Interviewer: What chemical problem does this site on the DUF2190 family protein from Anaerovibrio pose?

Designer: Its strands and loops mix nonpolar side chains with acidic ones, so a binder must cover greasy surface while keeping nearby charges solvated or paired. The structures and outcomes here are all model predictions, and experiments might disagree.

Interviewer: The target sequence is: MSNMTKFVQPGETLNFKASENISYMDAVPLTSTTSVAIGVGVALEPISAGSVGSVAVKGVFEFPADTTEMKFGDQVYWDKTNKKVTKTSTDNAPAGMVVEDKAASATVAKVRIG

The starting minibinder, our first incumbent, is: SLPAFSEEELEQLFQEAERVLQQEGPGSMRMRELYREMEQRPGKRQYLQRLARLTREAFRAQQ

Folding the sequences together gives this model.
């Protein structure tokens, strides 16, 4: 028993305890600490600080993006200060892979998370 | 308890959100607006909890 795994849930969504208020469809760094998260989810409901709510951790989502050109396959990161995905990895949680070319003038990017 | 007009407004918003969720799926701009509108109303908690469950179900069905 103690050395076996058990199925819990499918895992395309997680129950996430928010440290700050989260709005519906916000990008959510997947960490409970001040450390930079190793992944990004998307809130499927508003979540009050201190409460638990559902966060999607798989899927293709349209994110606000900086004005740099992005190509299919580019790795992007969530800049929580500017609330945009960026190709700059420093201090930014990895969001996922760009799945459609984005012109430099465009302000959104389609990103596969998870 | 909540004022009757506030609860009636929440019920109407919830019914519209159900329709939009079915027609446009989770994550649409209209769903964002409806969640935002419901968040501003007293008595929102149980309506938002019900809508969140429907939203999760819709998300799973599209996977």
């Amino acid at each position: 028993m103690s050395n076996m795994t058990k199925f819990v849930q499918p895992g395309e969504t997680l129950n996430f305890k928010a440290s700050e208020n989260i709005s519906y469809m916000d990008a959510v760094p997947l960490t409970s600490t001040t450390s930079v998260a190793i992944g990004v989810g998307v809130a499927l409901e508003p979540i009050s600080a201190g409460s638990v709510g559902s966060v999607a951790v798989k899927g293709v989502f349209e994110f606000p993006a900086d004005t740099t050109e992005m190509k299919f396959g580019d790795q992007v990161y969530w800049d929580k200060t500017n609330k945009k995905v960026t190709k700059t990895s420093t201090d930014n949680a990895p969001a996922g892979m760009v799945v459609e070319d984005k012109a430099a003038s465009a302000t959104v990017a389609k990103v596969r998370i998870g | 308890s909540l004022p009757a007009f506030s609860e009636e407004e929440l019920e109407q918003l919830f019914q519209e959100a159900e329709r939009v969720l079915q027609q446009e799926g989770p994550g649409s701009m209209r769903m964002r607006e409806l969640y935002r509108e419901m968040e501003q109303r007293p008595g929102k908690r149980q309506y938002l909890q019900r809508l969140a469950r429907l939203t999760r179900e819709a998300f799973r069905a599209q996977q």

What happens with F to L at position 59?

Designer: Predicted binding is weaker. The binder's F59, in helix 3, lies against target residues E12, T13, L44, A56 and F61. With leucine, the complex has no reliable placement. A smaller, branched side chain probably cannot cover that patch as a flat ring does.

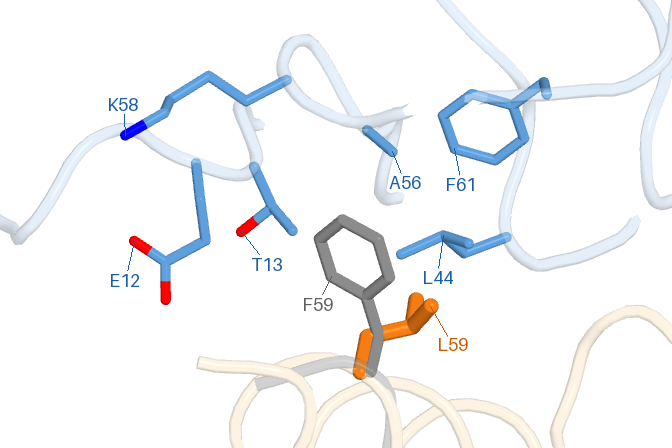
F to L at position 59 near target L44, A56 and F61, with the old side chain gray, the new one orange and target residues blue. These views use one predicted model apiece and draw its polar contacts as dashes; the discussion ignores those that don't recur across predictions.

Interviewer: And G to R at position 27?

Designer: Predicted affinity is much lower. The binder's G27 sits in a loop and hydrogen bonds through its backbone to target Y24. Arginine leaves the docking uncertain, perhaps because it brings a charge toward the target's nonpolar M25 and F61.

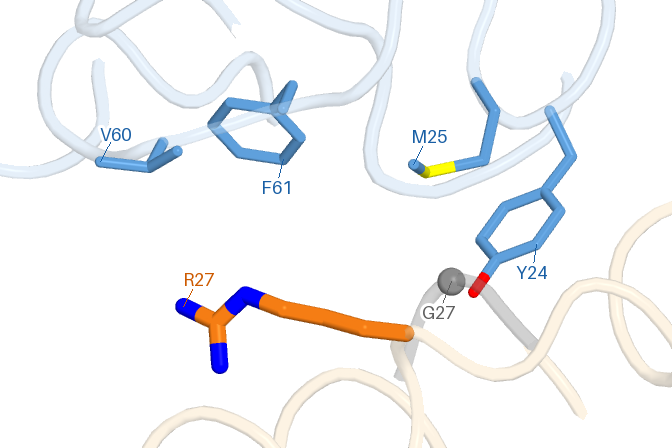
G to R at position 27, with target Y24, M25 and F61.

Interviewer: What about Q to R at position 12?

Designer: Predicted binding is essentially unchanged. Neither side chain at this helix 1 position keeps in contact with the target, so the added charge has no evident partner. The incumbent stays.

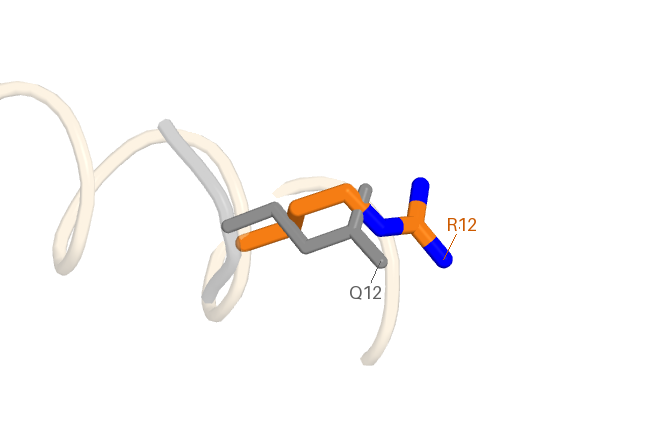
Q to R at position 12, with no target residue close enough to draw.

Interviewer: How does A to K at position 52 fare?

Designer: It gives weaker predicted binding. The binder's A52, in helix 3, rests against target E45. Lysine might seem a natural partner for that acid, but no dependable arrangement emerges. The spot may be too close-fitting for a long side chain.

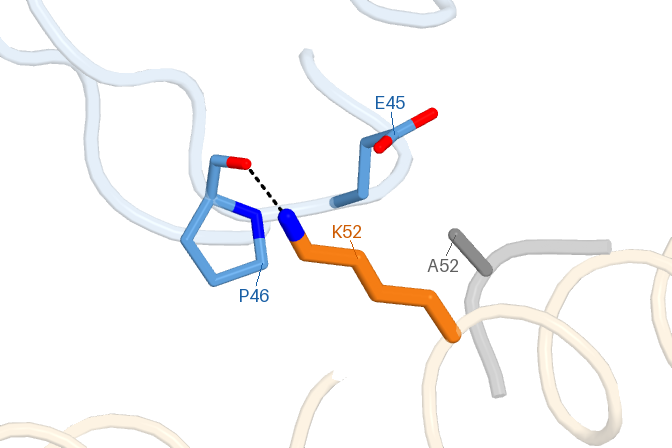
A to K at position 52, beside target E45 and P46.

Interviewer: Then A to G at position 52?

Designer: Here too, predicted affinity is lower, and the binder's position is uncertain. Glycine removes the methyl group that touches target E45 and tends to loosen helices. Either could explain the loss.

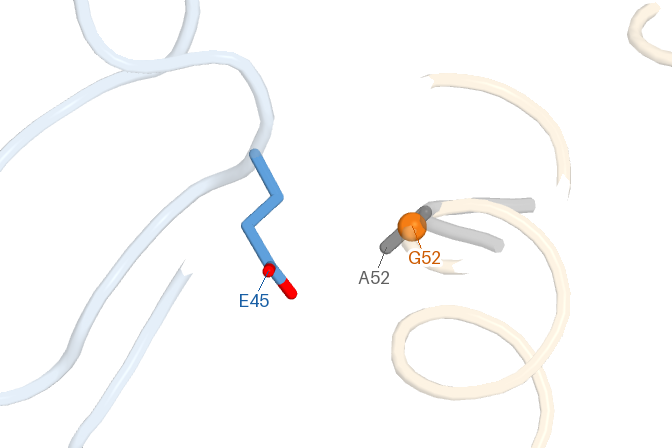
A to G at position 52, beside target E45.

Interviewer: What does R to W at position 32 do?

Designer: The candidate has weaker predicted binding. The binder's R32, in helix 2, lies along target Y24 and M25, whereas the tryptophan version finds no settled fit. A rigid double ring may be unable to follow the surface as flexible arginine can.

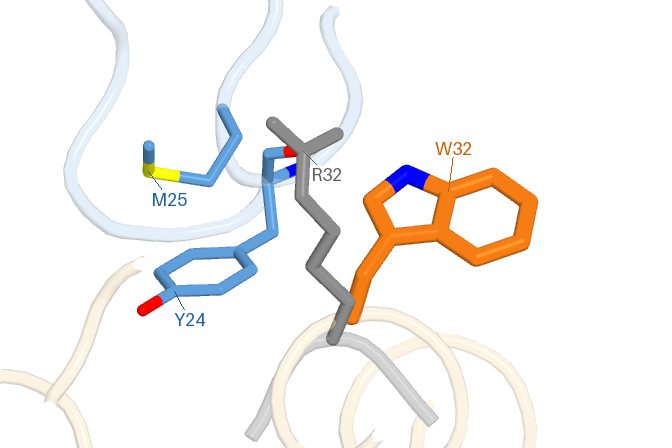
R to W at position 32, near target Y24 and M25.

Interviewer: And R to W at position 60?

Designer: Predicted affinity comes out lower. From helix 3, the binder's R60 leans on target E12 and forms a salt bridge with it. Tryptophan offers bulk without charge, which plausibly suits this acidic spot less well, and the model cannot place the candidate with confidence.

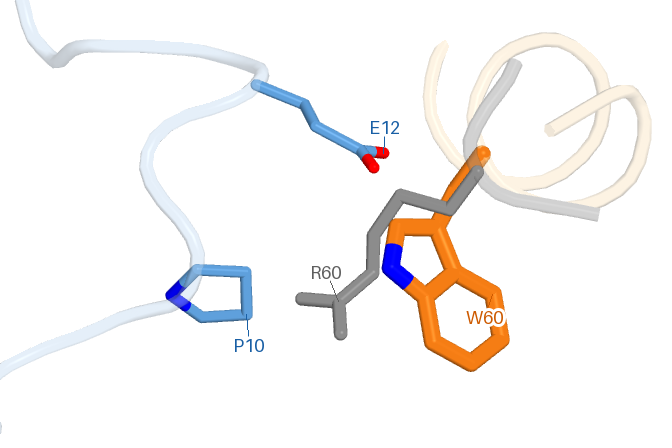
R to W at position 60, near target P10 and E12.

Interviewer: How about G to A at position 27?

Designer: Predicted binding is weaker. With the binding geometry unresolved, I cannot say whether the backbone hydrogen bond to target Y24 survives. Alanine may restrict the loop while adding too little nonpolar surface to compensate.

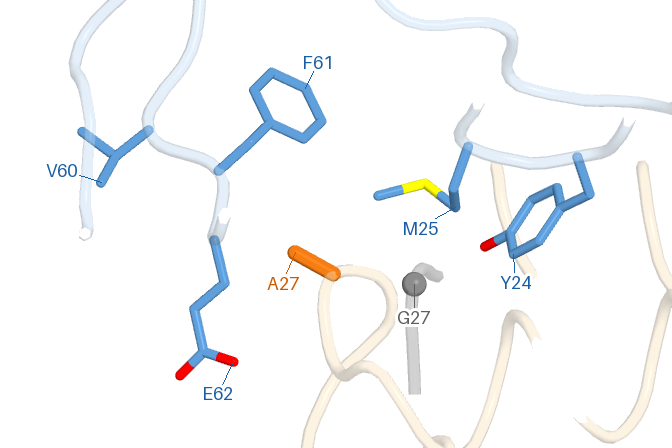
G to A at position 27, with target Y24, M25 and F61.

Interviewer: What comes of A to N at position 52?

Designer: Lower predicted affinity, with no well-defined complex. Asparagine is larger, more polar and less suited to a helix than alanine, so it probably spoils the compact contact with target E45.

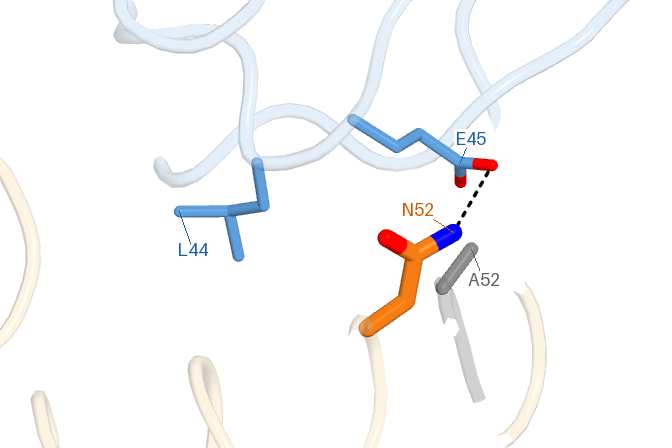
A to N at position 52, beside target L44 and E45.

Interviewer: What about M to F at position 31 together with R to A at position 32?

Designer: The pair makes predicted binding weaker. In the incumbent, both helix 2 residues touch target Y24, and R32 also reaches target M25. The candidate has no trustworthy docked structure. Phenylalanine could crowd the tyrosine, or alanine could leave it uncovered, but neither change is tested alone.

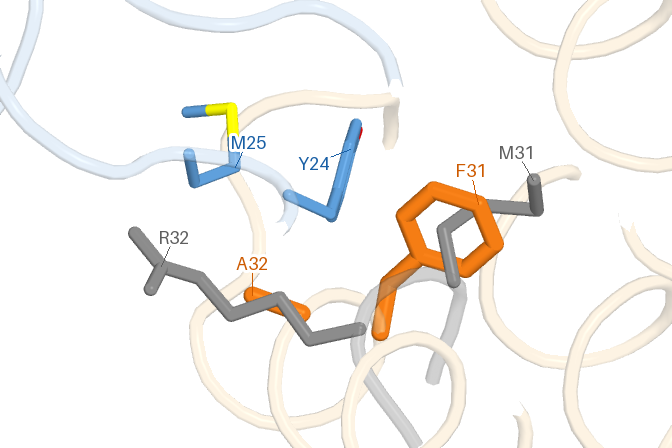
M to F at position 31 and R to A at position 32, near target Y24 and M25.

Interviewer: And T to Y at position 55?

Designer: Predicted affinity is far lower. The binder's T55 meets target Y24 from helix 3, and with tyrosine the model settles on no clear orientation. My inference is that the large ring does not fit the space threonine occupies.

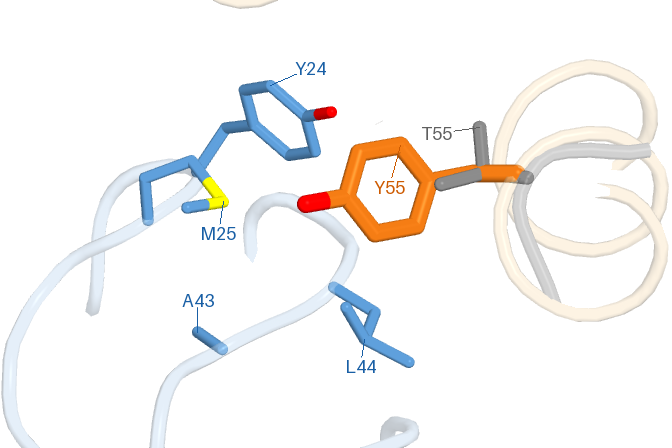
T to Y at position 55, near target Y24, M25, A43 and L44.

Interviewer: How does R to P at position 60 turn out?

Designer: Predicted binding is weaker, and the interface becomes uncertain. Proline cannot make arginine's salt bridge with target E12, and it may also disturb the end of helix 3.

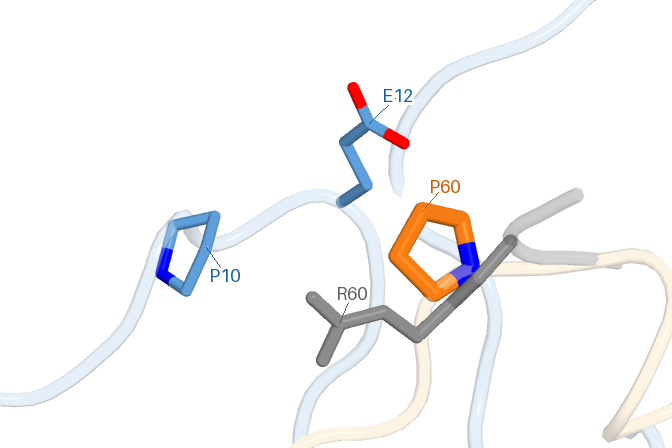
R to P at position 60, near target P10 and E12.

Interviewer: And A to P at position 52?

Designer: This candidate has much lower predicted affinity and no convincing fit. Proline lacks the backbone NH that a helix uses for hydrogen bonding, so it likely distorts helix 3 where alanine meets target E45. None of the changes so far has displaced the starting design.

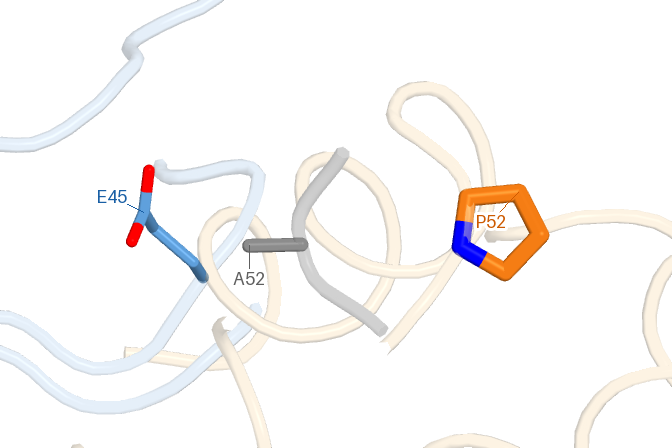
A to P at position 52, beside target E45.

Interviewer: What happens with Y to F at position 35?

Designer: Predicted binding is stronger, and this candidate becomes the incumbent. The binder's Y35, in helix 2, packs against target Y24 and P46. Phenylalanine keeps those contacts and also touches target E45, so shedding the hydroxyl may let the ring sit more snugly. The gain comes despite the loss of the salt bridge between binder R60 and target E12.

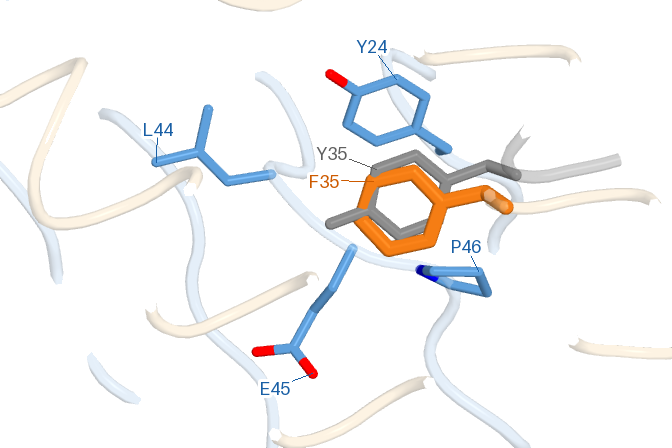
Y to F at position 35, with target Y24, E45 and P46.

Interviewer: On that background, what about Q to E at position 23 with F to Y at position 59?

Designer: Predicted affinity is higher, so both changes carry forward. Position 23, in helix 1, has no lasting target contact before or after. The binder's Y59 keeps the old ring's packing and adds hydrogen bonds to the backbone of target E12 and K58, while binder R60 regains its salt bridge. Tyrosine looks the likelier contributor, since its hydroxyl can engage polar groups bordering the nonpolar patch, but the paired changes cannot be credited separately.

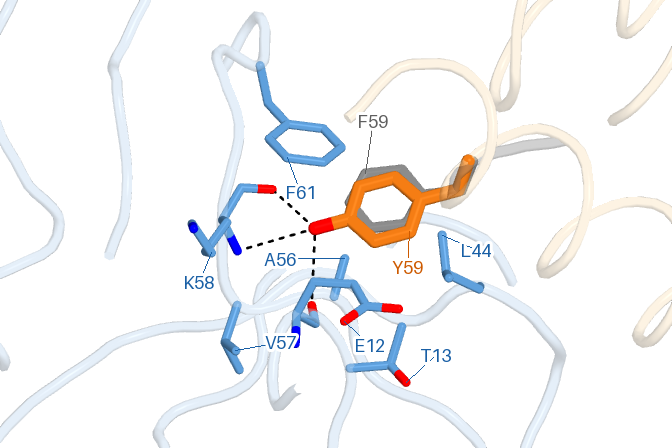
F to Y at position 59, with target E12, T13, L44, A56, K58 and F61.

Interviewer: And G to F at position 27?

Designer: Predicted binding is much stronger, making this the incumbent. In place of glycine's backbone hydrogen bond, the ring packs against target Y24, M25, V42, L44, A56 and F61. The binder's S28 now supplies a backbone hydrogen bond to target Y24. Some packing is lost, with binder R32, T55 and R56 leaving target M25, L44 and S54 respectively. Burying a large nonpolar ring apparently outweighs that. It would also explain the earlier results here, since alanine is too short to fill the patch and arginine is costly to bury.

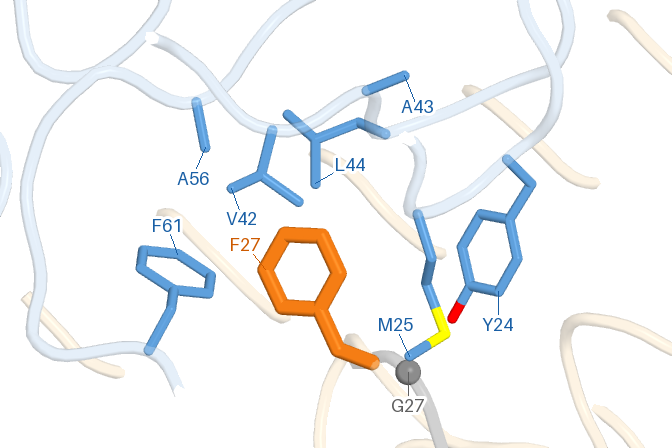
G to F at position 27, with target Y24, M25, V42, L44, A56 and F61.

Interviewer: Which design is best overall?

Designer: That last candidate, which carries E23, F27, F35 and Y59. Its predicted affinity is far higher than the starting design's, and its interface is modelled with confidence.

Its sequence is: SLPAFSEEELEQLFQEAERVLQEEGPFSMRMRELFREMEQRPGKRQYLQRLARLTREAYRAQQ

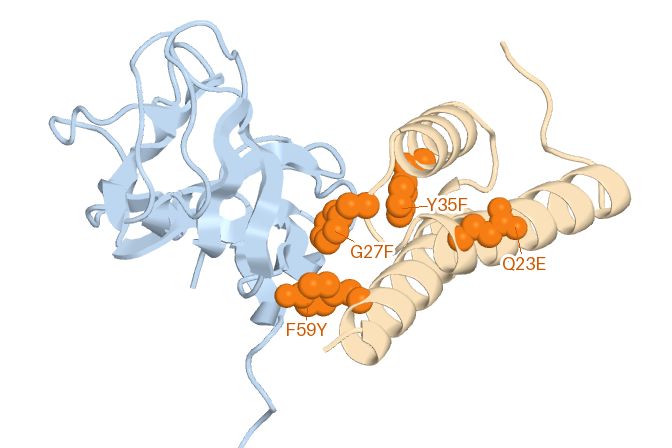
The final complex, with the target pale blue, the binder pale orange and side chains that differ from the start as orange spheres.

Interviewer: So what does this target want from a binder?

Designer: The predictions favor aromatic rings at particular places. At binder position 27, phenylalanine covers the nonpolar patch around target M25, V42, L44 and F61. At 35, they prefer phenylalanine to tyrosine against target Y24 and P46. At 59, they favor a ring over leucine, and tyrosine can also hydrogen bond to the target backbone, though it is tested only alongside E23.

Around these, the modelled interface uses the binder's M31, R32 and loop backbone to hold target Y24. Binder R56 and R60 pair with target E45 and E12 respectively, although R56 is never varied and one candidate improves without the R60 bridge. Position 52 does best with alanine.

The predictions argue against arginine or alanine at 27, tryptophan at 32 or 60, tyrosine at 55, and proline in helix 3. Added bulk is favored where there is nonpolar target surface to cover and room to reach it.